Designing a minibinder against a phasin domain-containing protein

The target is a phasin domain-containing protein from Alphaproteobacteria.

Target sequence: MIDDIENMPNGDVAVQRNLRRSFSGLRDILTRLPEDRMMEAELVAEQSKAFLETASQSRVNQTMIRSASAGLRQAAERLDDVAPRVLELCRQITDQVE

Starting binder sequence: MSEKEKEKELKERLSEERKKRIIISSVYIDLKISGRKPTFEDIAEAIKKLAKEVGVIEFSPEELEELYPSIREYFPSEEEEEEEE

This is the structural model for those sequences.
């Protein structure tokens, strides 16, 4: 069984489509949150970027991916009171790579 | 302009700046998923498209330049293109 942890998200058309759809939904929610929640929304966006950067590295391993996934999900949990869909989308995103 | 009006304007500006940073991150993500290395023009075009879809005020050239360091972090080799010609 070949180790496919090196496989980048952009190497699979279905994964690319699912990621693009999930991130599009995430962006729509984050940009529409109340103004006093924009700091938390920005954190989710930054963690999403960091997750994808990690998943795209040539030397990435499963531990690195799981750590970045945890960071994204933790940021998303801060918004569960106003937008539980954010965590749902972040789980969809991390499931595509993990 | 009253003190309250100045404070309101500042809060709106800060909130809009954060929203624009969310858009920047989204553009980065979109381009990263596609797997190619975009130019600055590619990024600027994607930002304009996304801002219009979200309904956020379009980025000015000055705002793009202020946010450029965040974008350059994604593409460190683009910082000058020290190639001659």
């Amino acid at each position: 069984m070949i180790d496919d942890i090196e496989n980048m998200p952009n190497g699979d058309v279905a994964v690319q489509r699912n990621l693009r759809r999930s991130f599009s939904g995430l962006r729509d929610i984050l940009t529409r949150l109340p103004e006093d929640r924009m700091m938390e929304a920005e954190l989710v966006a930054e963690q999403s970027k960091a997750f994808l950067e990690t998943a795209s590295q040539s030397r990435v391993n499963q531990t690195m991916i799981r750590s970045a996934s945890a960071g994204l999900r933790q940021a998303a949990e801060r918004l569960d009171d106003v937008a539980p869909r954010v965590l749902e989308l972040c789980r969809q995103i991390t499931d595509q790579v993990e | 302009m009253s003190e309250k009006e100045k404070e309101k304007e500042l809060k709106e500006r800060l909130s809009e700046e954060r929203k624009k940073r969310i858009i920047i991150s989204s553009v980065y993500i979109d381009l990263k998923i596609s797997g190619r290395k975009p130019t600055f023009e590619d990024i600027a075009e994607a930002i304009k498209k996304l801002a219009k879809e979200v309904g956020v005020i379009e980025f000015s050239p000055e705002e793009l330049e202020e946010l450029y360091p965040s974008i350059r972090e994604y593409f460190p080799s683009e910082e000058e293109e020290e190639e001659e010609e």

All structures and outcomes here come from a predictive model, not from measurement, and real binding may differ.

The first variant gives the binder alanine in place of Tyr28 and phenylalanine in place of Lys32. Predicted affinity falls. Tyr28, on the binder's first helix, packs against the target's Lys49 and Glu53 and hydrogen-bonds to that glutamate; alanine does neither. Phe32 keeps the lysine's contact with target Leu52 and adds Met8 and Ser56, apparently too little to compensate. A salt bridge from binder Glu53 to target Arg27 also disappears. The starting design remains the parent.

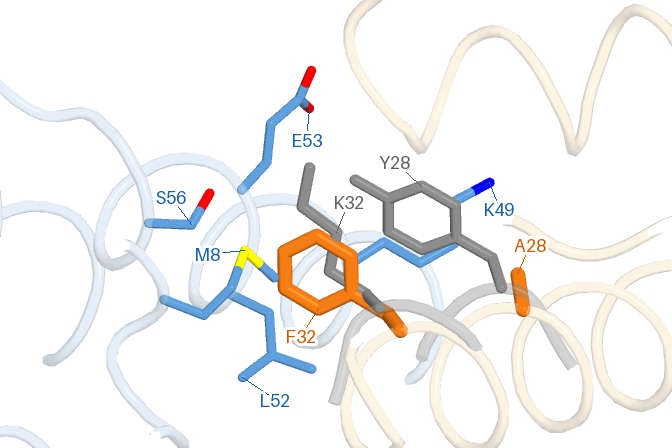
Phenylalanine in place of Lys32 and alanine in place of Tyr28 near target Met8, Lys49, Leu52, Glu53 and Ser56, with old side chains gray, new ones orange and target residues blue. The close-ups each come from a single predicted structure, whose polar contacts are dashed; only those that persist from model to model count as bonds in the text.

With valine in place of Arg18, aspartate in place of Ile33 and glutamate in place of Ser34, there is a large predicted loss. The model cannot place this binder reliably, so only the old contacts offer clues. Arg18 lies against target Met38 and Met39 and pairs with Glu42, while Ile33 sits among target Gln16, Leu19, Arg20 and Phe23. Removing a salt bridge and putting a charge against hydrophobic side chains could each be costly. Ser34 has no stable contact to lose.

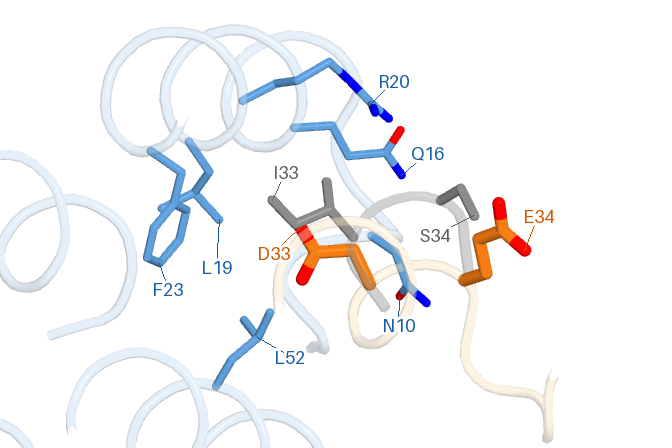
Aspartate in place of Ile33 and glutamate in place of Ser34, overlaid on the parent's pose near target Gln16, Leu19, Arg20 and Phe23.

Glutamate in place of Asp30, together with tryptophan in place of Leu50, is predicted to impair binding. The acid merely shifts a glancing contact from target Arg20 to Arg27. On the second helix, tryptophan rests against target Arg27 as leucine does, gaining no partner for its bulk, and binder Ile22 loses target Ala45.

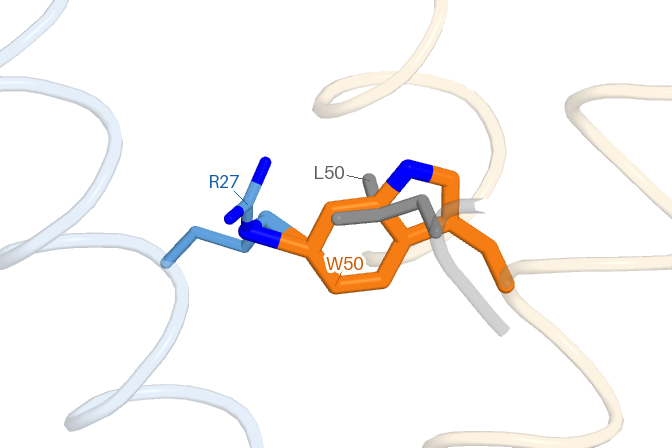
Tryptophan in place of Leu50, beside target Arg27.

Predicted binding is reduced by alanine in place of Ser26 and tyrosine in place of Lys32. Alanine retains the serine's contact with target Arg27, and tyrosine adds target Ser56 to Leu52. Binder Ile22 again parts from target Ala45, but the contacts give no clear cause.

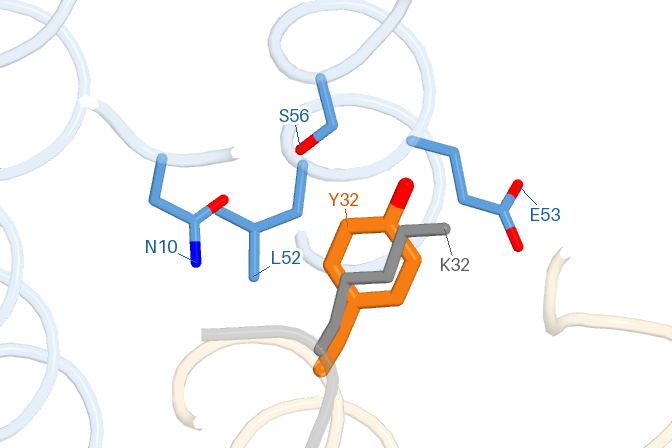
Tyrosine in place of Lys32, near target Leu52, Glu53 and Ser56.

The next variant has isoleucine in place of Ser25 and phenylalanine in place of Tyr74. Predicted affinity rises, and it becomes the parent. Serine meets only target Ala45, whereas isoleucine also reaches Glu46. In a binder loop, Phe74 settles against target Lys49, where tyrosine has no lasting contact. Both mutations may help by covering nonpolar surface, since even glutamate and lysine have hydrocarbon stems.

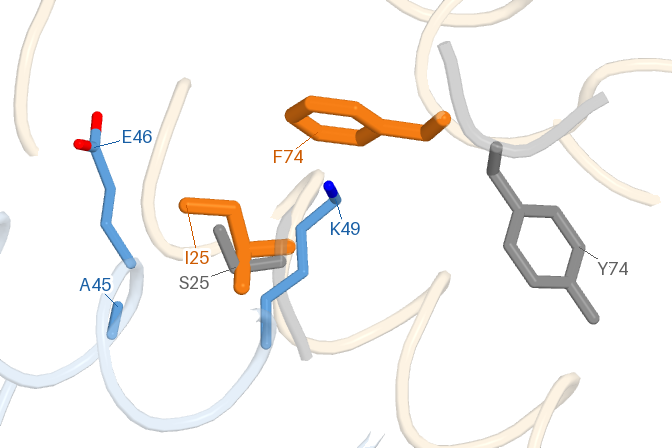
Isoleucine in place of Ser25 and phenylalanine in place of Tyr74, with target Ala45, Glu46 and Lys49.

Valine in place of Ile22, alanine in place of Ser34 and aspartate in place of Phe74 bring a predicted gain, and all are carried forward. Valine keeps target Ala41 and Glu42 but trades Thr31 and Ala45 for Leu30, while binder Lys19 gains a hydrogen bond to the backbone of target Thr31. The smaller side chain may let the helix seat better. Other contacts lapse: position 34 no longer brushes target Arg20, position 74 leaves target Lys49, binder Asp30 loses a salt bridge to target Arg20, and binder Ile33 leaves target Gln16. The source of the gain is therefore uncertain.

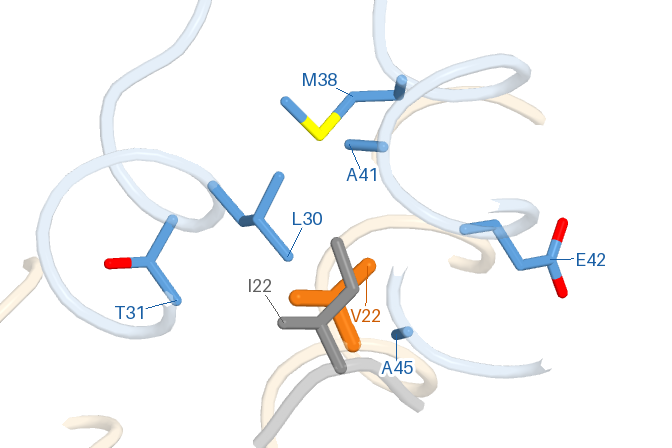
Valine in place of Ile22, among target Leu30, Thr31, Ala41, Glu42 and Ala45.

Methionine in place of Ser26, valine in place of Ile33 and asparagine in place of Ile57 are predicted to improve binding, giving a new parent. Serine touches only target Arg27; the long, flexible methionine also reaches Leu26 and Ala45, plausibly filling spare room. Valine preserves the isoleucine's packing with target Leu19, Arg20, Phe23 and Leu52, and loop position 57 stays clear of the target. Methionine is the likeliest contributor, though it is not tested alone.

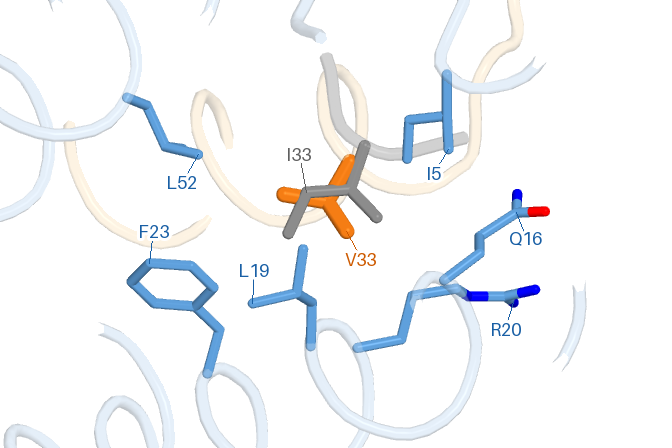
Valine in place of Ile33, with target Leu19, Arg20, Phe23 and Leu52.

With valine in place of Lys32 and leucine in place of Phe75, predicted affinity falls. Neither original residue holds the target steadily in this parent, and of the new ones only valine grazes it, at Ile5. The damage may be indirect: binder Ile25 loses target Glu46, and binder Tyr28 loses its hydrogen bond to target Glu53.

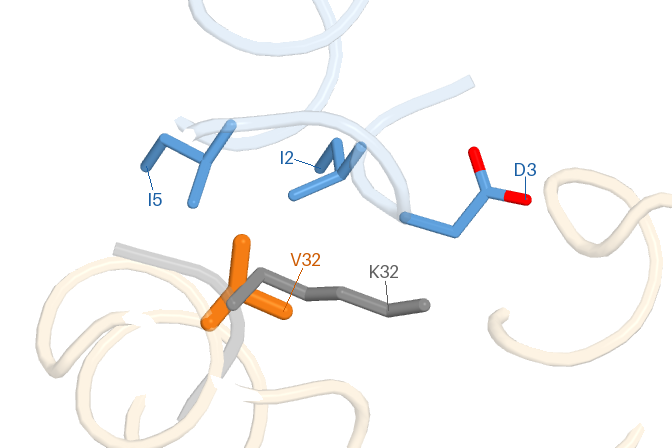
Valine in place of Lys32, near target Ile2, Asp3 and Ile5.

Histidine in place of Ser15, leucine in place of Ile25 and threonine in place of Val33 leave predicted binding essentially unchanged, and the parent stays. Histidine exchanges the serine's hydrogen bond to the backbone of target Glu35 for packing on Glu35 and Asp36. Leucine covers target Ala45, Glu46 and Lys49 just as isoleucine does. Threonine, shaped like valine but more polar, keeps the same partners except target Leu19. Binder Arg18 loses its salt bridge to target Glu42, so gains and losses may cancel.

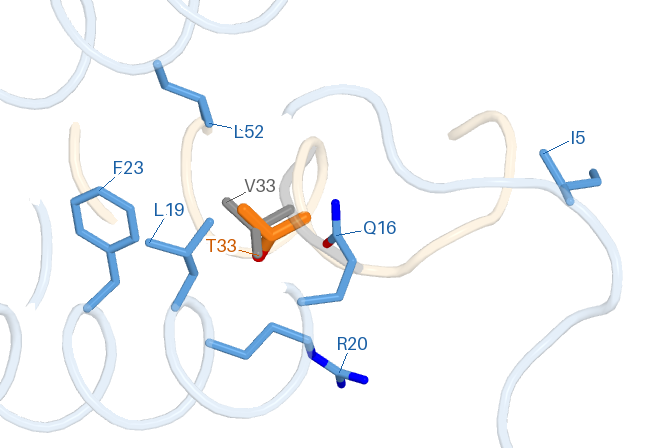
Threonine in place of Val33, with target Leu19, Arg20, Phe23 and Leu52.

Phenylalanine in place of Asp74 and proline in place of Glu78 produce a predicted loss. Neither loop position engages the target before or after, and binder Lys32 actually gains a contact with target Leu52. The contacts do not account for the result.

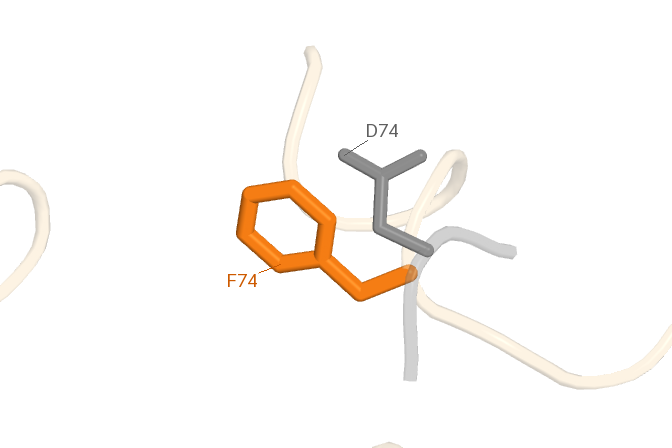
Phenylalanine in place of Asp74, with no target residue near enough to draw.

Predicted binding is improved by alanine in place of Ser15 and methionine in place of Phe59, and this variant becomes the parent. Alanine packs against target Glu35 instead of hydrogen-bonding to its backbone, binder Lys32 picks up target Leu52, and loop position 59 remains out of contact. Alanine's preference for helices may steady the binder, although either mutation could be responsible.

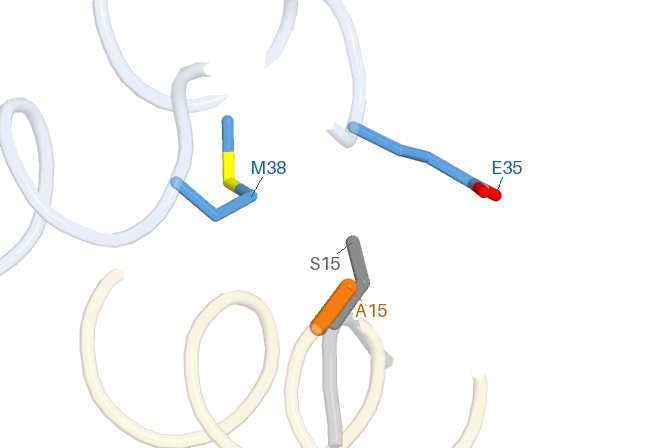
Alanine in place of Ser15, beside target Glu35 and Met38.

A variant combining valine in place of Lys32, phenylalanine in place of Asp74 and proline in place of Glu78 lowers predicted affinity. Position 32 moves from target Leu52 to Ile5, Phe74 reaches target Lys49, and position 78 stays away from the target. As with the earlier Val32, the hydrogen bond from binder Tyr28 to target Glu53 is lost, which may contribute.

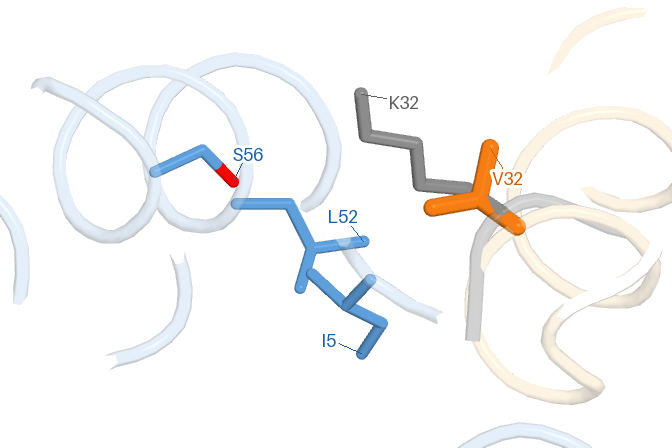
Valine in place of Lys32, with target Ile5, Leu52 and Ser56.

Phenylalanine in place of Asp74 and proline in place of Glu78, now on the current parent with Lys32 intact, are predicted to impair binding. Phe74 gains packing on target Lys49, and Pro78 makes no contact. The pair is thus unfavorable without Val32, for reasons the contacts do not reveal.

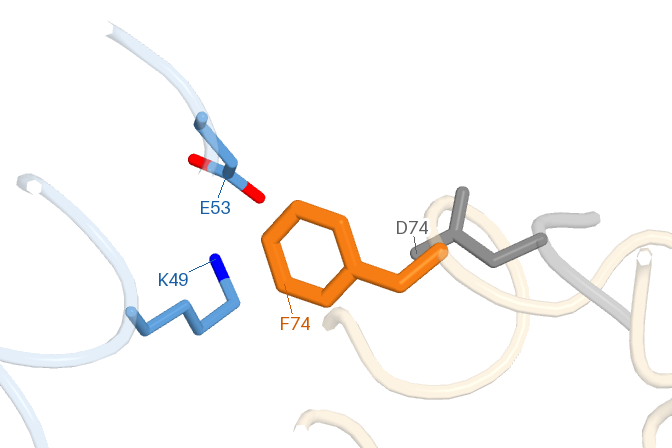
Phenylalanine in place of Asp74, near target Lys49 and Glu53.

Leucine in place of Ile71 and phenylalanine in place of Asp74 give a predicted loss. Both loop positions lack a stable target contact in parent and variant alike. Phe74 now recurs in unfavorable variants without Pro78, hinting that aspartate better suits this position, perhaps because it is often exposed to water.

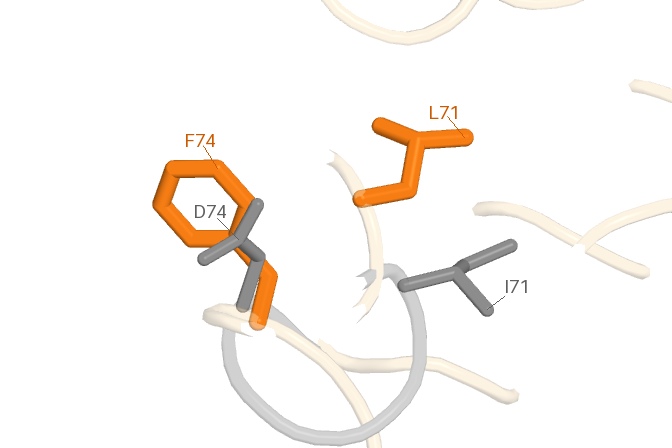
Phenylalanine in place of Asp74 and leucine in place of Ile71, with no target residue within drawing range.

Predicted affinity falls with phenylalanine in place of Tyr28, isoleucine in place of Gly35 and alanine in place of Val54. Phenylalanine still lies against target Lys49 but lacks the hydroxyl that bonds to target Glu53, a plausible cost. Ile35 newly skims target Gln16 and Arg20, and Ala54 keeps a faint contact with target Thr31 while losing Arg32. Target Leu30 passes from binder Val22 to Met26, and binder Leu50 gains target Thr31.

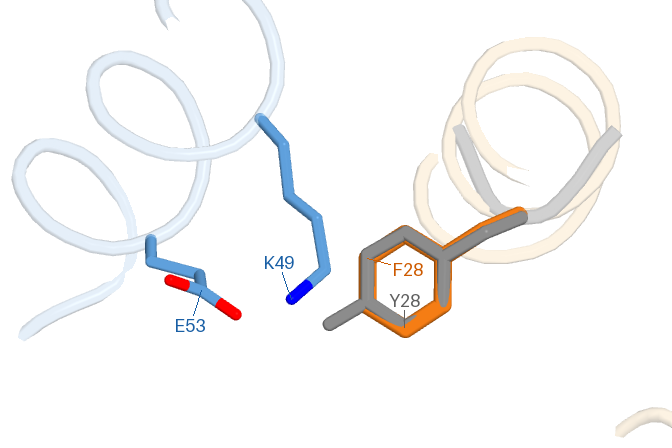
Phenylalanine in place of Tyr28, beside target Lys49 and Glu53.

With glycine in place of Lys19, methionine in place of Gly35 and glutamine in place of Glu53, predicted binding is about the same, and the parent is retained. Glycine gives up most of the lysine's contact with target Met38, methionine just reaches target Asn7, and neutral glutamine loses the salt bridge to target Arg32. Binder Lys32 also leaves target Leu52. New packing, of binder Val22 on target Thr31 and binder Val54 on target Arg32, may offset these losses.

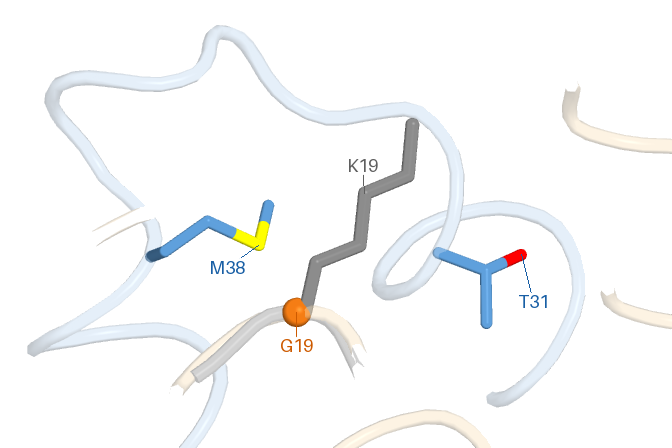
Glycine in place of Lys19, near target Thr31 and Met38.

Phenylalanine in place of Met26, alanine in place of Tyr28 and leucine in place of Glu65 reduce predicted binding. Phe26 keeps the methionine's partners and adds target Phe23, Leu30 and Ser48, but Ala28 abandons target Lys49 and Glu53. Position 65, on the third helix, makes no contact either way. Binder Val22 loses target Leu30, Val33 gains target Gln16, and Asp30 switches its salt bridge from target Arg27 to Arg20. The missing tyrosine could explain the loss, leaving the merit of Phe26 unresolved.

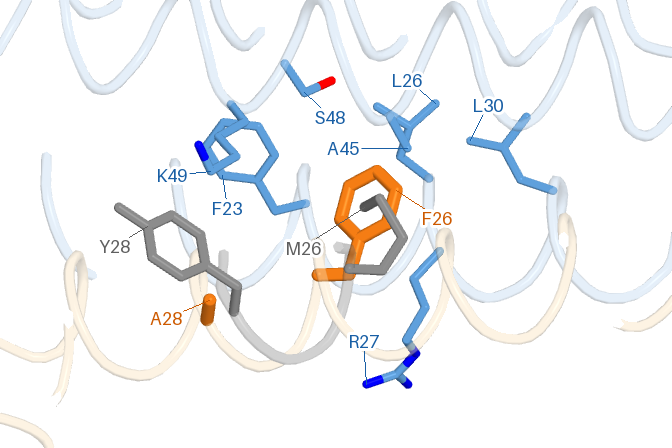
Phenylalanine in place of Met26 and alanine in place of Tyr28, with target Phe23, Leu26, Arg27, Leu30, Ala45, Ser48 and Lys49.

Valine in place of Lys32 and phenylalanine in place of Asp74 result in a predicted loss. The short valine gives up the lysine's contact with target Leu52, and the new packing of Phe74 on target Lys49 apparently cannot make up the difference.

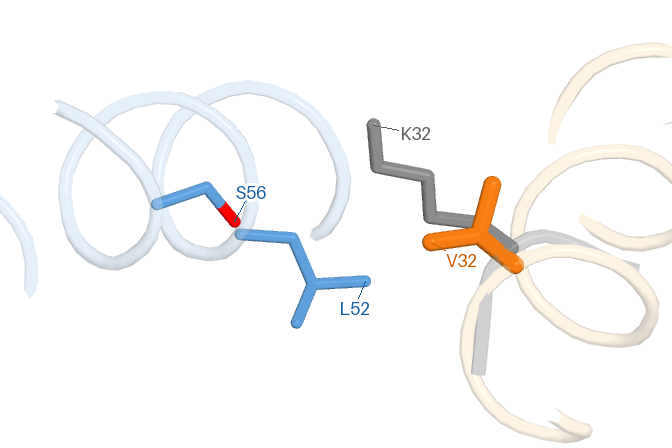
Valine in place of Lys32, near target Leu52 and Ser56.

The best design is the parent that acquires Ala15 and Met59. It also carries Val22, Ile25, Met26, Val33, Ala34, Asn57 and Asp74. Its interface is modelled with confidence, and its predicted binding is far better than that of the starting design.

Final binder sequence: MSEKEKEKELKERLAEERKKRVIIIMVYIDLKVAGRKPTFEDIAEAIKKLAKEVGVNEMSPEELEELYPSIREDFPSEEEEEEEE

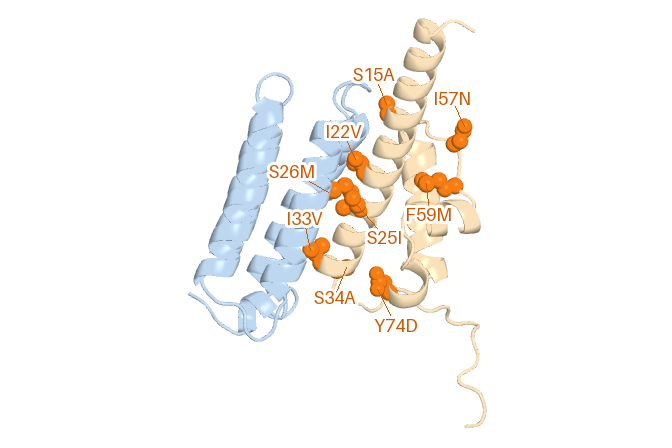
The whole final complex, with the target pale blue, the binder pale orange and side chains that differ from the start as orange spheres.

The predictions favor a binder whose first helix presents mostly medium-sized hydrophobic side chains to the target's helices. Val22 meets target Leu30 and Ala41, Ile25 covers target Ala45, Glu46 and Lys49, and Met26 reaches target Leu26, Arg27 and Ala45. The unchanged Ile29 and the compact Val33 share target Phe23 and Leu52. Leucine at 25 and threonine at 33 appear tolerable. At the edges, the favored design has a small Ala15 against target Glu35 and Leu50 against target Arg27.

Polar partners frame this core. Binder Tyr28 offers a ring to target Lys49 and a hydroxyl to target Glu53, and every variant replacing it is predicted to bind less well. Binder Arg18 and Arg21 pair with target Glu42, binder Asp30 with target Arg27, and binder Glu53 with target Arg32, although the bridges from Arg18 and Glu53 can each lapse with little predicted change.

The predictions argue against valine or an aromatic ring in place of Lys32, against returning phenylalanine to position 74, and especially against combining the loss of Arg18 with acids at 33 and 34. Because mutations come in groups, these preferences remain inferences, and added contacts alone are a poor guide to predicted affinity.